# Mutations in a nanobody directed at an acylphosphatase

The target was an acylphosphatase from Actinomycetota.

Target sequence: MSDERARRLTVHGRVQGVFFRASTRDQAERHGVRGWVANRPDGSVEAWLEGEAGAVAEVERWIRDGGPPDAAVDDVAGEDVDPAGHTRFEMRRG

Starting nanobody, numbered sequentially along the chain: QVQLVESGGGLVQPGGSLRLSCAASGFTSPIYFMAWFRQAPGKEREGVSWLNIDSGRTTYVDSVKDRFTISRHNANNTVYLQMNMLKPEDTAIYYCAASDNPDADVDPSEYNYWGQGTQVTVSS

Computed backbone of the complex, before any changes:
Amino acid sequence: MSDERARRLTVHGRVQGVFFRASTRDQAERHGVRGWVANRPDGSVEAWLEGEAGAVAEVERWIRDGGPPDAAVDDVAGEDVDPAGHTRFEMRRG
Amino acid sequence: QVQLVESGGGLVQPGGSLRLSCAASGFTSPIYFMAWFRQAPGKEREGVSWLNIDSGRTTYVDSVKDRFTISRHNANNTVYLQMNMLKPEDTAIYYCAASDNPDADVDPSEYNYWGQGTQVTVSS
């Protein structure tokens, strides 16, 4: 029985130009989470986390705990979404 | 004309040290990031170390963490890479790169200025 989950997050704060996308990819890969992370024009970072429910939760927790050292996470909006079949974790430019 | 000039490469024995320098000049717009990338023969160019100019924050690829240090001289836009405990797998052409994008990260496509490279060879 697959326990697959997907979460779509929007992360607000000082989150661009602080290596947030690369750090999120590193966290996702360490936990076997697939999806993507991208900068948004409004200064936020958007992420799609897809995989085993516990692994997705660990990566989301890391984001909510503040991400990389130079980031300041002010708010994280998250929603459950249907898994899209991602096979790897990508950094997107936006 | 923007120029990035690397120096300090050479031949060194395993366990040795080298210090690379990157002198940057000719910029008419702000530079927000400087970084070191490397390319071994037959391999893709990979990132090594990155520096956010404004914050001073640095990051490193895992394989060089605790062995390499990126730093800069505030007065002249010179960036250094101190490489300690060198290994044969560190052998590569090392490139200095810079980005005028304040939201850049680690991907080479986000770096729009590149030096010509300096060879580092680690061999006994």

All structures and binding changes described here were computational predictions, not experimental observations.

Trial 1. Mutating binder Phe33 to Leu in CDR1 was predicted to diminish binding sharply. The phenyl ring had rested against target Gly17 and Phe19, and with leucine the binder could not be placed reliably. Hydrophobicity alone seemed insufficient at this position.

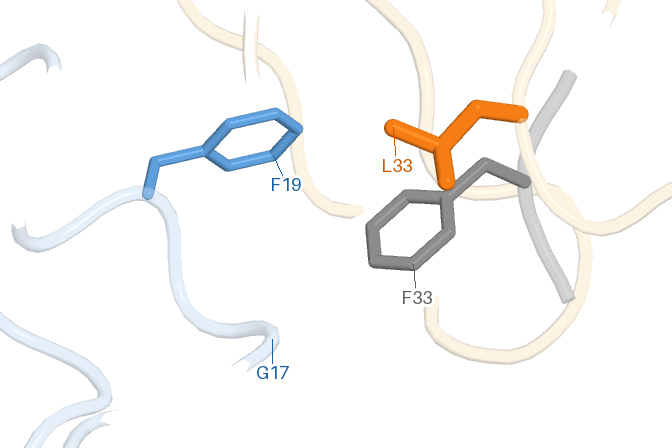
Binder Phe33 to Leu, with the old side chain in gray, the new one in orange, and target Gly17 and Phe19 in blue. Dashes in these pictures mark polar contacts in a single prediction; the discussion ignores those that don't recur across predictions.

Trial 2. Binder Asp105 to Asn, in CDR3, ranked far worse than the starting design. Aspartate had formed a salt bridge with target Arg21, hydrogen-bonded to the backbone of Arg21 and Ala22, and packed against Phe19, Arg21 and Met91. Asparagine, similar in size but neutral, gave no dependable pose, suggesting that the charged carboxylate mattered.

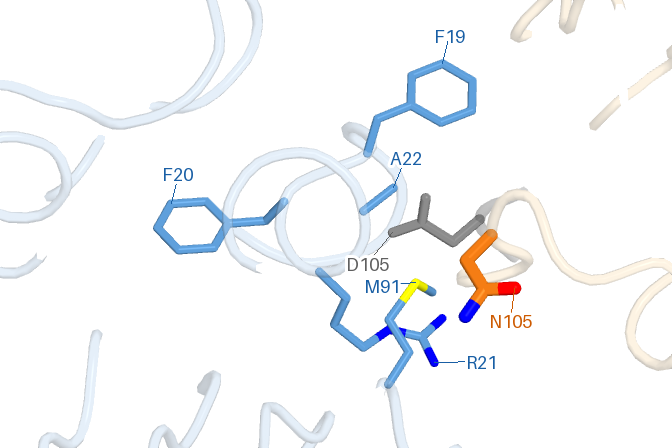
Binder Asp105 to Asn, overlaid on the earlier design's pose, near target Phe19, Arg21, Ala22 and Met91.

Trial 3. Binder Phe33 to Lys scored below the starting design. The modelled complex became uncertain, perhaps because a flexible, charged chain was a poor substitute for a flat ring against target Gly17 and Phe19.

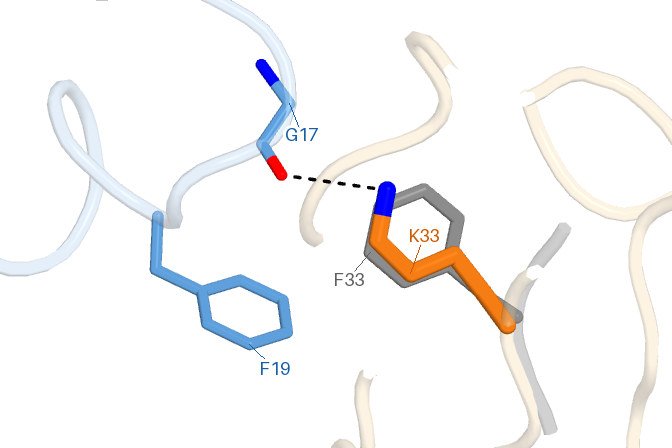
Binder Phe33 to Lys beside target Gly17 and Phe19.

Trial 4. Binder Thr59 to Leu, in CDR2, was predicted to boost binding and was carried forward. Both side chains contacted target Phe19, but the larger, nonpolar leucine probably suited that aromatic ring better than threonine with its hydroxyl.

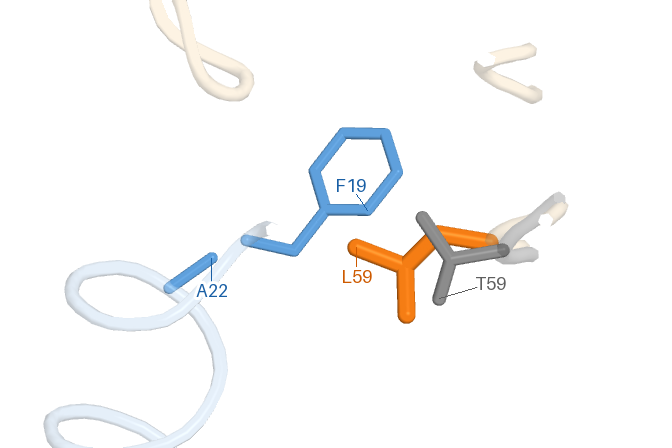
Binder Thr59 to Leu beside target Phe19 and Ala22.

Trial 5. Binder Phe33 to Tyr, combined with Pro102 to Ser, Asp103 to Asn and Asp105 to Tyr in CDR3, ranked far worse than the best design so far. Pro102 had only grazed target Gly17, whereas Asp103 had lain against target Gln16 and used its backbone to hydrogen-bond to target Arg21 and Asn39. No reliable pose emerged for the variant. Losing the Asp105 carboxylate was a plausible cause given trial 2, although the effects could not be separated.

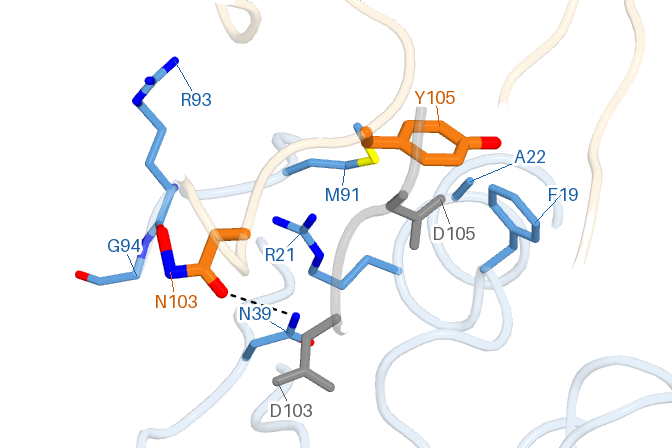
Binder Asp105 to Tyr and Asp103 to Asn near target Phe19, Arg21, Ala22, Asn39 and Met91.

Trial 6. Binder Ser109 to Tyr, in CDR3, was expected to help and was kept alongside Leu59. Serine had scarcely reached target Arg93, while tyrosine packed against it. An aromatic ring offers arginine a broad surface, which apparently outweighed the loss of packing between binder Glu110 and the same residue.

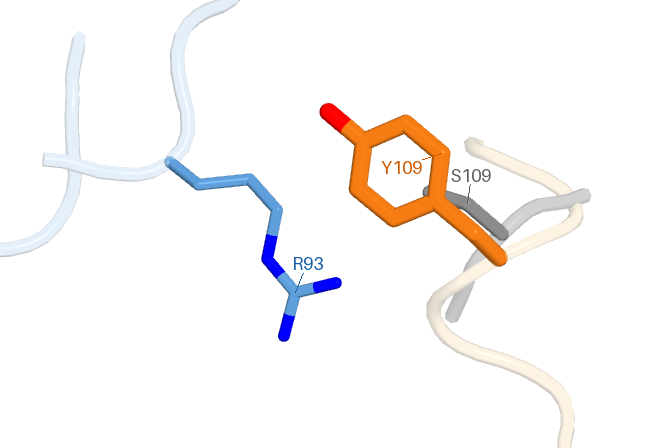
Binder Ser109 to Tyr beside target Arg93.

Trial 7. Binder Val106 to Trp, in CDR3, scored far below the best design so far. Valine had nestled among target Phe19, Ala22 and Met91. Tryptophan left the binder's placement unresolved, probably because its indole was too bulky for that space.

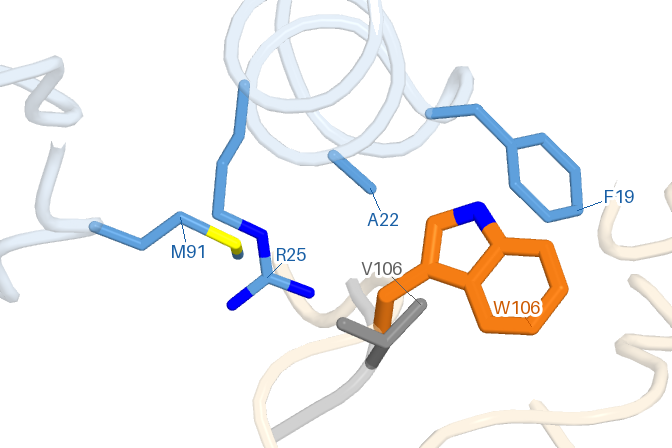
Binder Val106 to Trp among target Phe19, Ala22, Arg25 and Met91.

Trial 8. Binder Leu59 to Met was predicted to leave binding essentially unchanged, so leucine stayed. Methionine maintained the contact with target Phe19 and also reached Ala22, without evident benefit. Either nonpolar chain appeared adequate here.

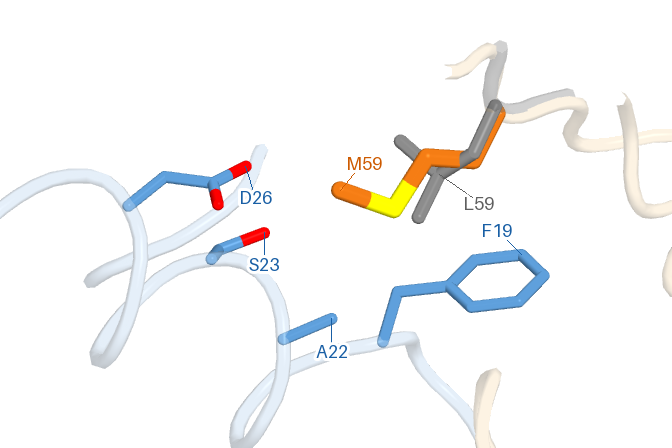
Binder Leu59 to Met near target Phe19, Ala22, Ser23 and Asp26.

Trial 9. Binder Phe33 to Val was expected to hurt considerably. No well-defined complex was obtained, and the short, branched side chain presumably could not cover target Gly17 and Phe19 as the ring had.

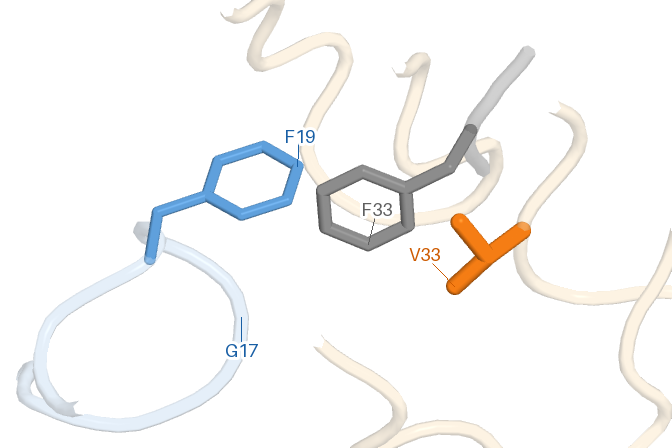
Binder Phe33 to Val beside target Gly17 and Phe19.

Trial 10. Together, binder Ser55 to Thr and Leu59 to Thr in CDR2, with Val106 to Ala and Tyr109 to Thr in CDR3, ranked far worse than the best design so far. Position 55 lost its hydrogen bond to target Asp70, although Thr59 still met target Phe19. Ala106 only brushed target Ala22 and Met91, and Thr109 hardly reached target Arg93. Elsewhere, binder Asn52 lost its hydrogen bond to the target Gly17 backbone, and binder Arg57 no longer lay against target Phe19 and Pro69. The smaller side chains may have loosened the interface, but no single mutation could be blamed.

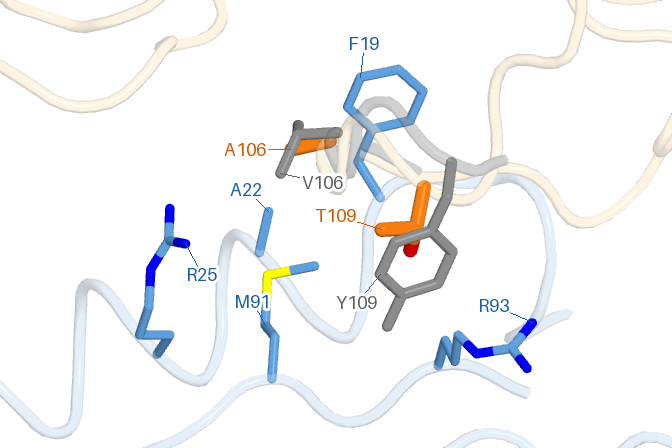
Binder Val106 to Ala and Tyr109 to Thr near target Phe19, Ala22, Met91 and Arg93.

Trial 11. Binder Asn52 to Arg in CDR2, with Asp103 to Asn, Val106 to Ile and Pro108 to Asp in CDR3, was predicted to boost binding, and all four mutations were carried forward. Arg52 preserved the hydrogen bond to the target Gly17 backbone while adding packing against target Val18 and Phe19 and a salt bridge with Asp70. Asn103 retained the earlier contacts and gained a hydrogen bond to target Gln16. Ile106 touched the same target residues as valine, and position 108 made no lasting contact before or after. The new interactions at 52 and 103 could explain the gain, though neither mutation was tested alone.

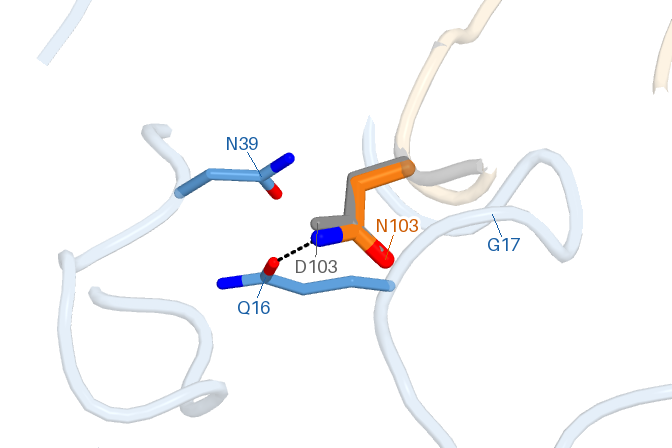
Binder Asp103 to Asn near target Gln16, Gly17 and Asn39.

Trial 12. Binder Asp105 to Trp was predicted to diminish binding greatly. The variant had no trustworthy pose. A bulky, neutral indole probably could neither pair with target Arg21 as the carboxylate had nor replace its hydrogen bonds to the Arg21 and Ala22 backbone.

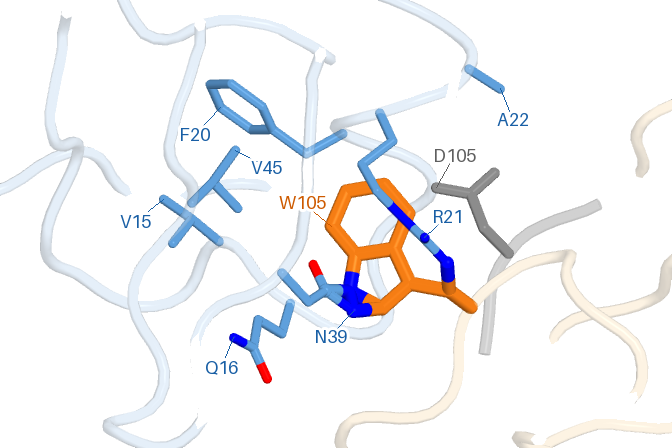
Binder Asp105 to Trp near target Gln16, Phe20, Arg21, Ala22 and Asn39.

Trial 13. Binder Arg52 to Tyr and Arg57 to Ser in CDR2, with Asp107 to Val and Tyr109 to Trp in CDR3, scored below the best design so far. Both arginines had formed salt bridges with target Asp70. Ser57 offered it only a hydrogen bond, binder Ser55 lost its own bond to it, and Tyr52 merely skimmed target Gly17 and Phe19. Val107 made fuller contact with target Met91, and Trp109 lay against target Met91 and Arg92 instead of Arg93. This packing apparently failed to offset the losses in CDR2.

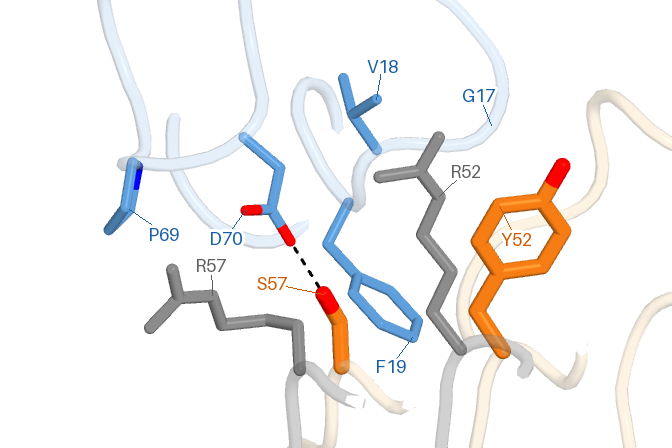
Binder Arg52 to Tyr and Arg57 to Ser near target Gly17, Val18, Phe19, Pro69 and Asp70.

Trial 14. Binder Arg57 to Met was expected to hurt. Arginine had packed against target Phe19, Pro69 and Asp70, whereas methionine touched Val18, Phe19 and Asp70 but could not form the salt bridge. Binder Arg52 also lost its bridge to target Asp70 and its packing against Val18 and Phe19, suggesting that Arg57 helped to position its neighbor.

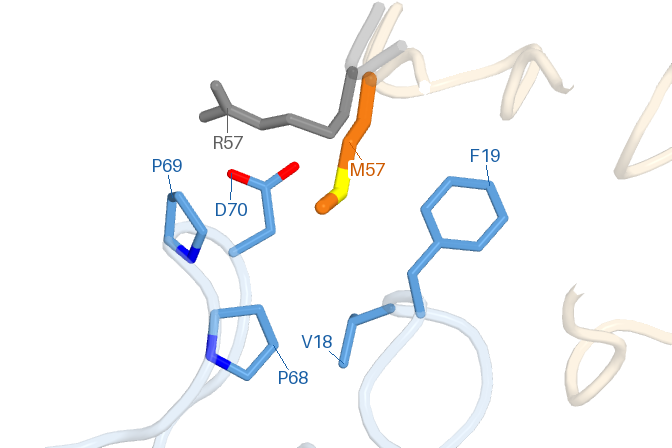
Binder Arg57 to Met near target Val18, Phe19, Pro69 and Asp70.

Trial 15. Binder Arg52 to Phe ranked far worse than the best design so far. Its position on the target was uncertain. A phenyl ring lacks the polar groups to bond with the target Gly17 backbone, as both asparagine and arginine had, or to pair with Asp70, which may explain the drop.

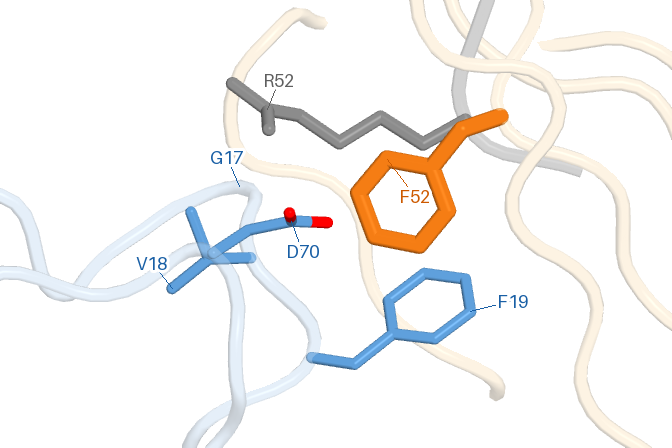
Binder Arg52 to Phe near target Gly17, Val18, Phe19 and Asp70.

Trial 16. The binder CDR3 mutations Asn103 to Gln, Asp105 to Phe, Tyr109 to Gln and Glu110 to Tyr together scored far below the best design so far. The original residues had engaged target Gln16, Arg21 and Arg93, among others, and the variant yielded no credible pose. Asp105 and Glu110 had each formed a salt bridge with target Arg21, so removing their charges was a likely contributor.

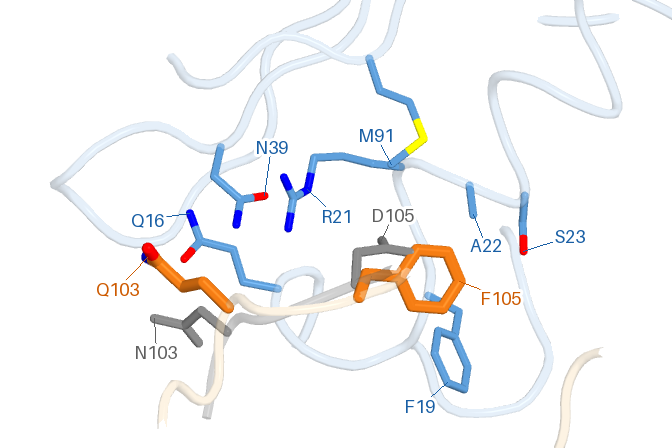
Binder Asp105 to Phe and Asn103 to Gln, overlaid on the earlier design's pose, near target Gln16, Phe19, Arg21, Ala22 and Asn39.

Trial 17. Binder Phe33 to Tyr, this time alone, was predicted to diminish binding. Tyrosine stayed against target Phe19 and hydrogen-bonded to the Gly17 backbone, but binder Arg52 lost its contact with target Val18 and its salt bridge with Asp70. Accommodating the hydroxyl seemed to cost more than the new bond returned.

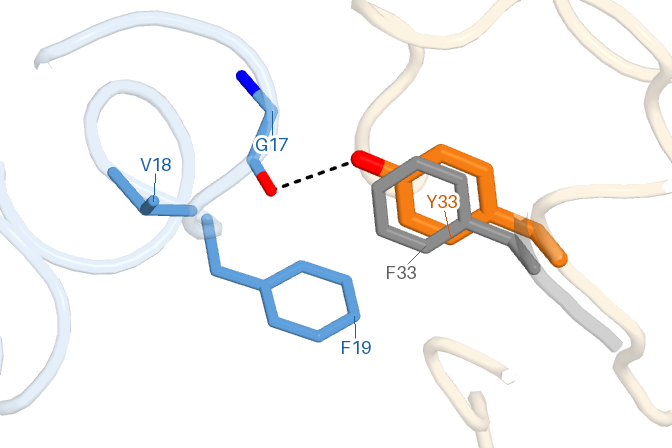
Binder Phe33 to Tyr beside target Gly17, Val18 and Phe19.

The best design overall came from trial 11 and ranked far better than the start, with a confidently predicted interface. It carried Asn52 to Arg, Thr59 to Leu, Asp103 to Asn, Val106 to Ile, Pro108 to Asp and Ser109 to Tyr.

Final sequence: QVQLVESGGGLVQPGGSLRLSCAASGFTSPIYFMAWFRQAPGKEREGVSWLRIDSGRTLYVDSVKDRFTISRHNANNTVYLQMNMLKPEDTAIYYCAASDNPNADIDDYEYNYWGQGTQVTVSS

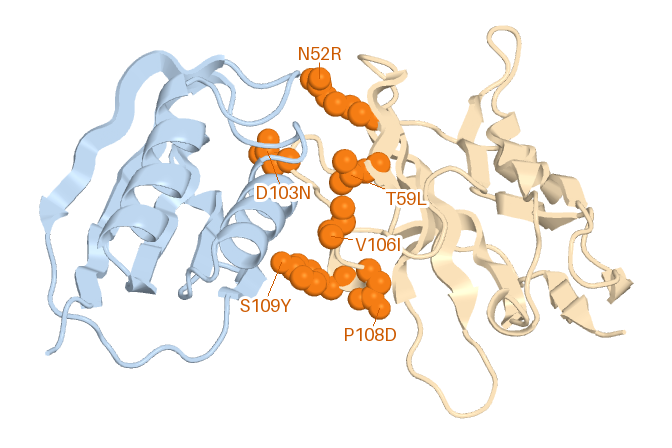
The whole final complex, with the target in pale blue, the binder in pale orange and side chains that differ from the start as orange spheres.

The predictions favored a binder that surrounded target Phe19 with aromatic and nonpolar side chains: phenylalanine at 33, the unvaried Trp50, leucine or methionine at 59, and valine or isoleucine at 106. They also favored complementary charges around this patch, with binder Asp105 and Glu110 facing target Arg21, and binder Arg52 and Arg57, supported by Ser55, facing target Asp70. Tyrosine at 109 suited target Arg93, and asparagine at 103 offered a hydrogen bond to target Gln16. The predictions weighed against replacing Phe33, even with tyrosine, removing the carboxylate at 105, exchanging either CDR2 arginine for a hydrophobic residue, or putting a side chain as large as tryptophan at 106.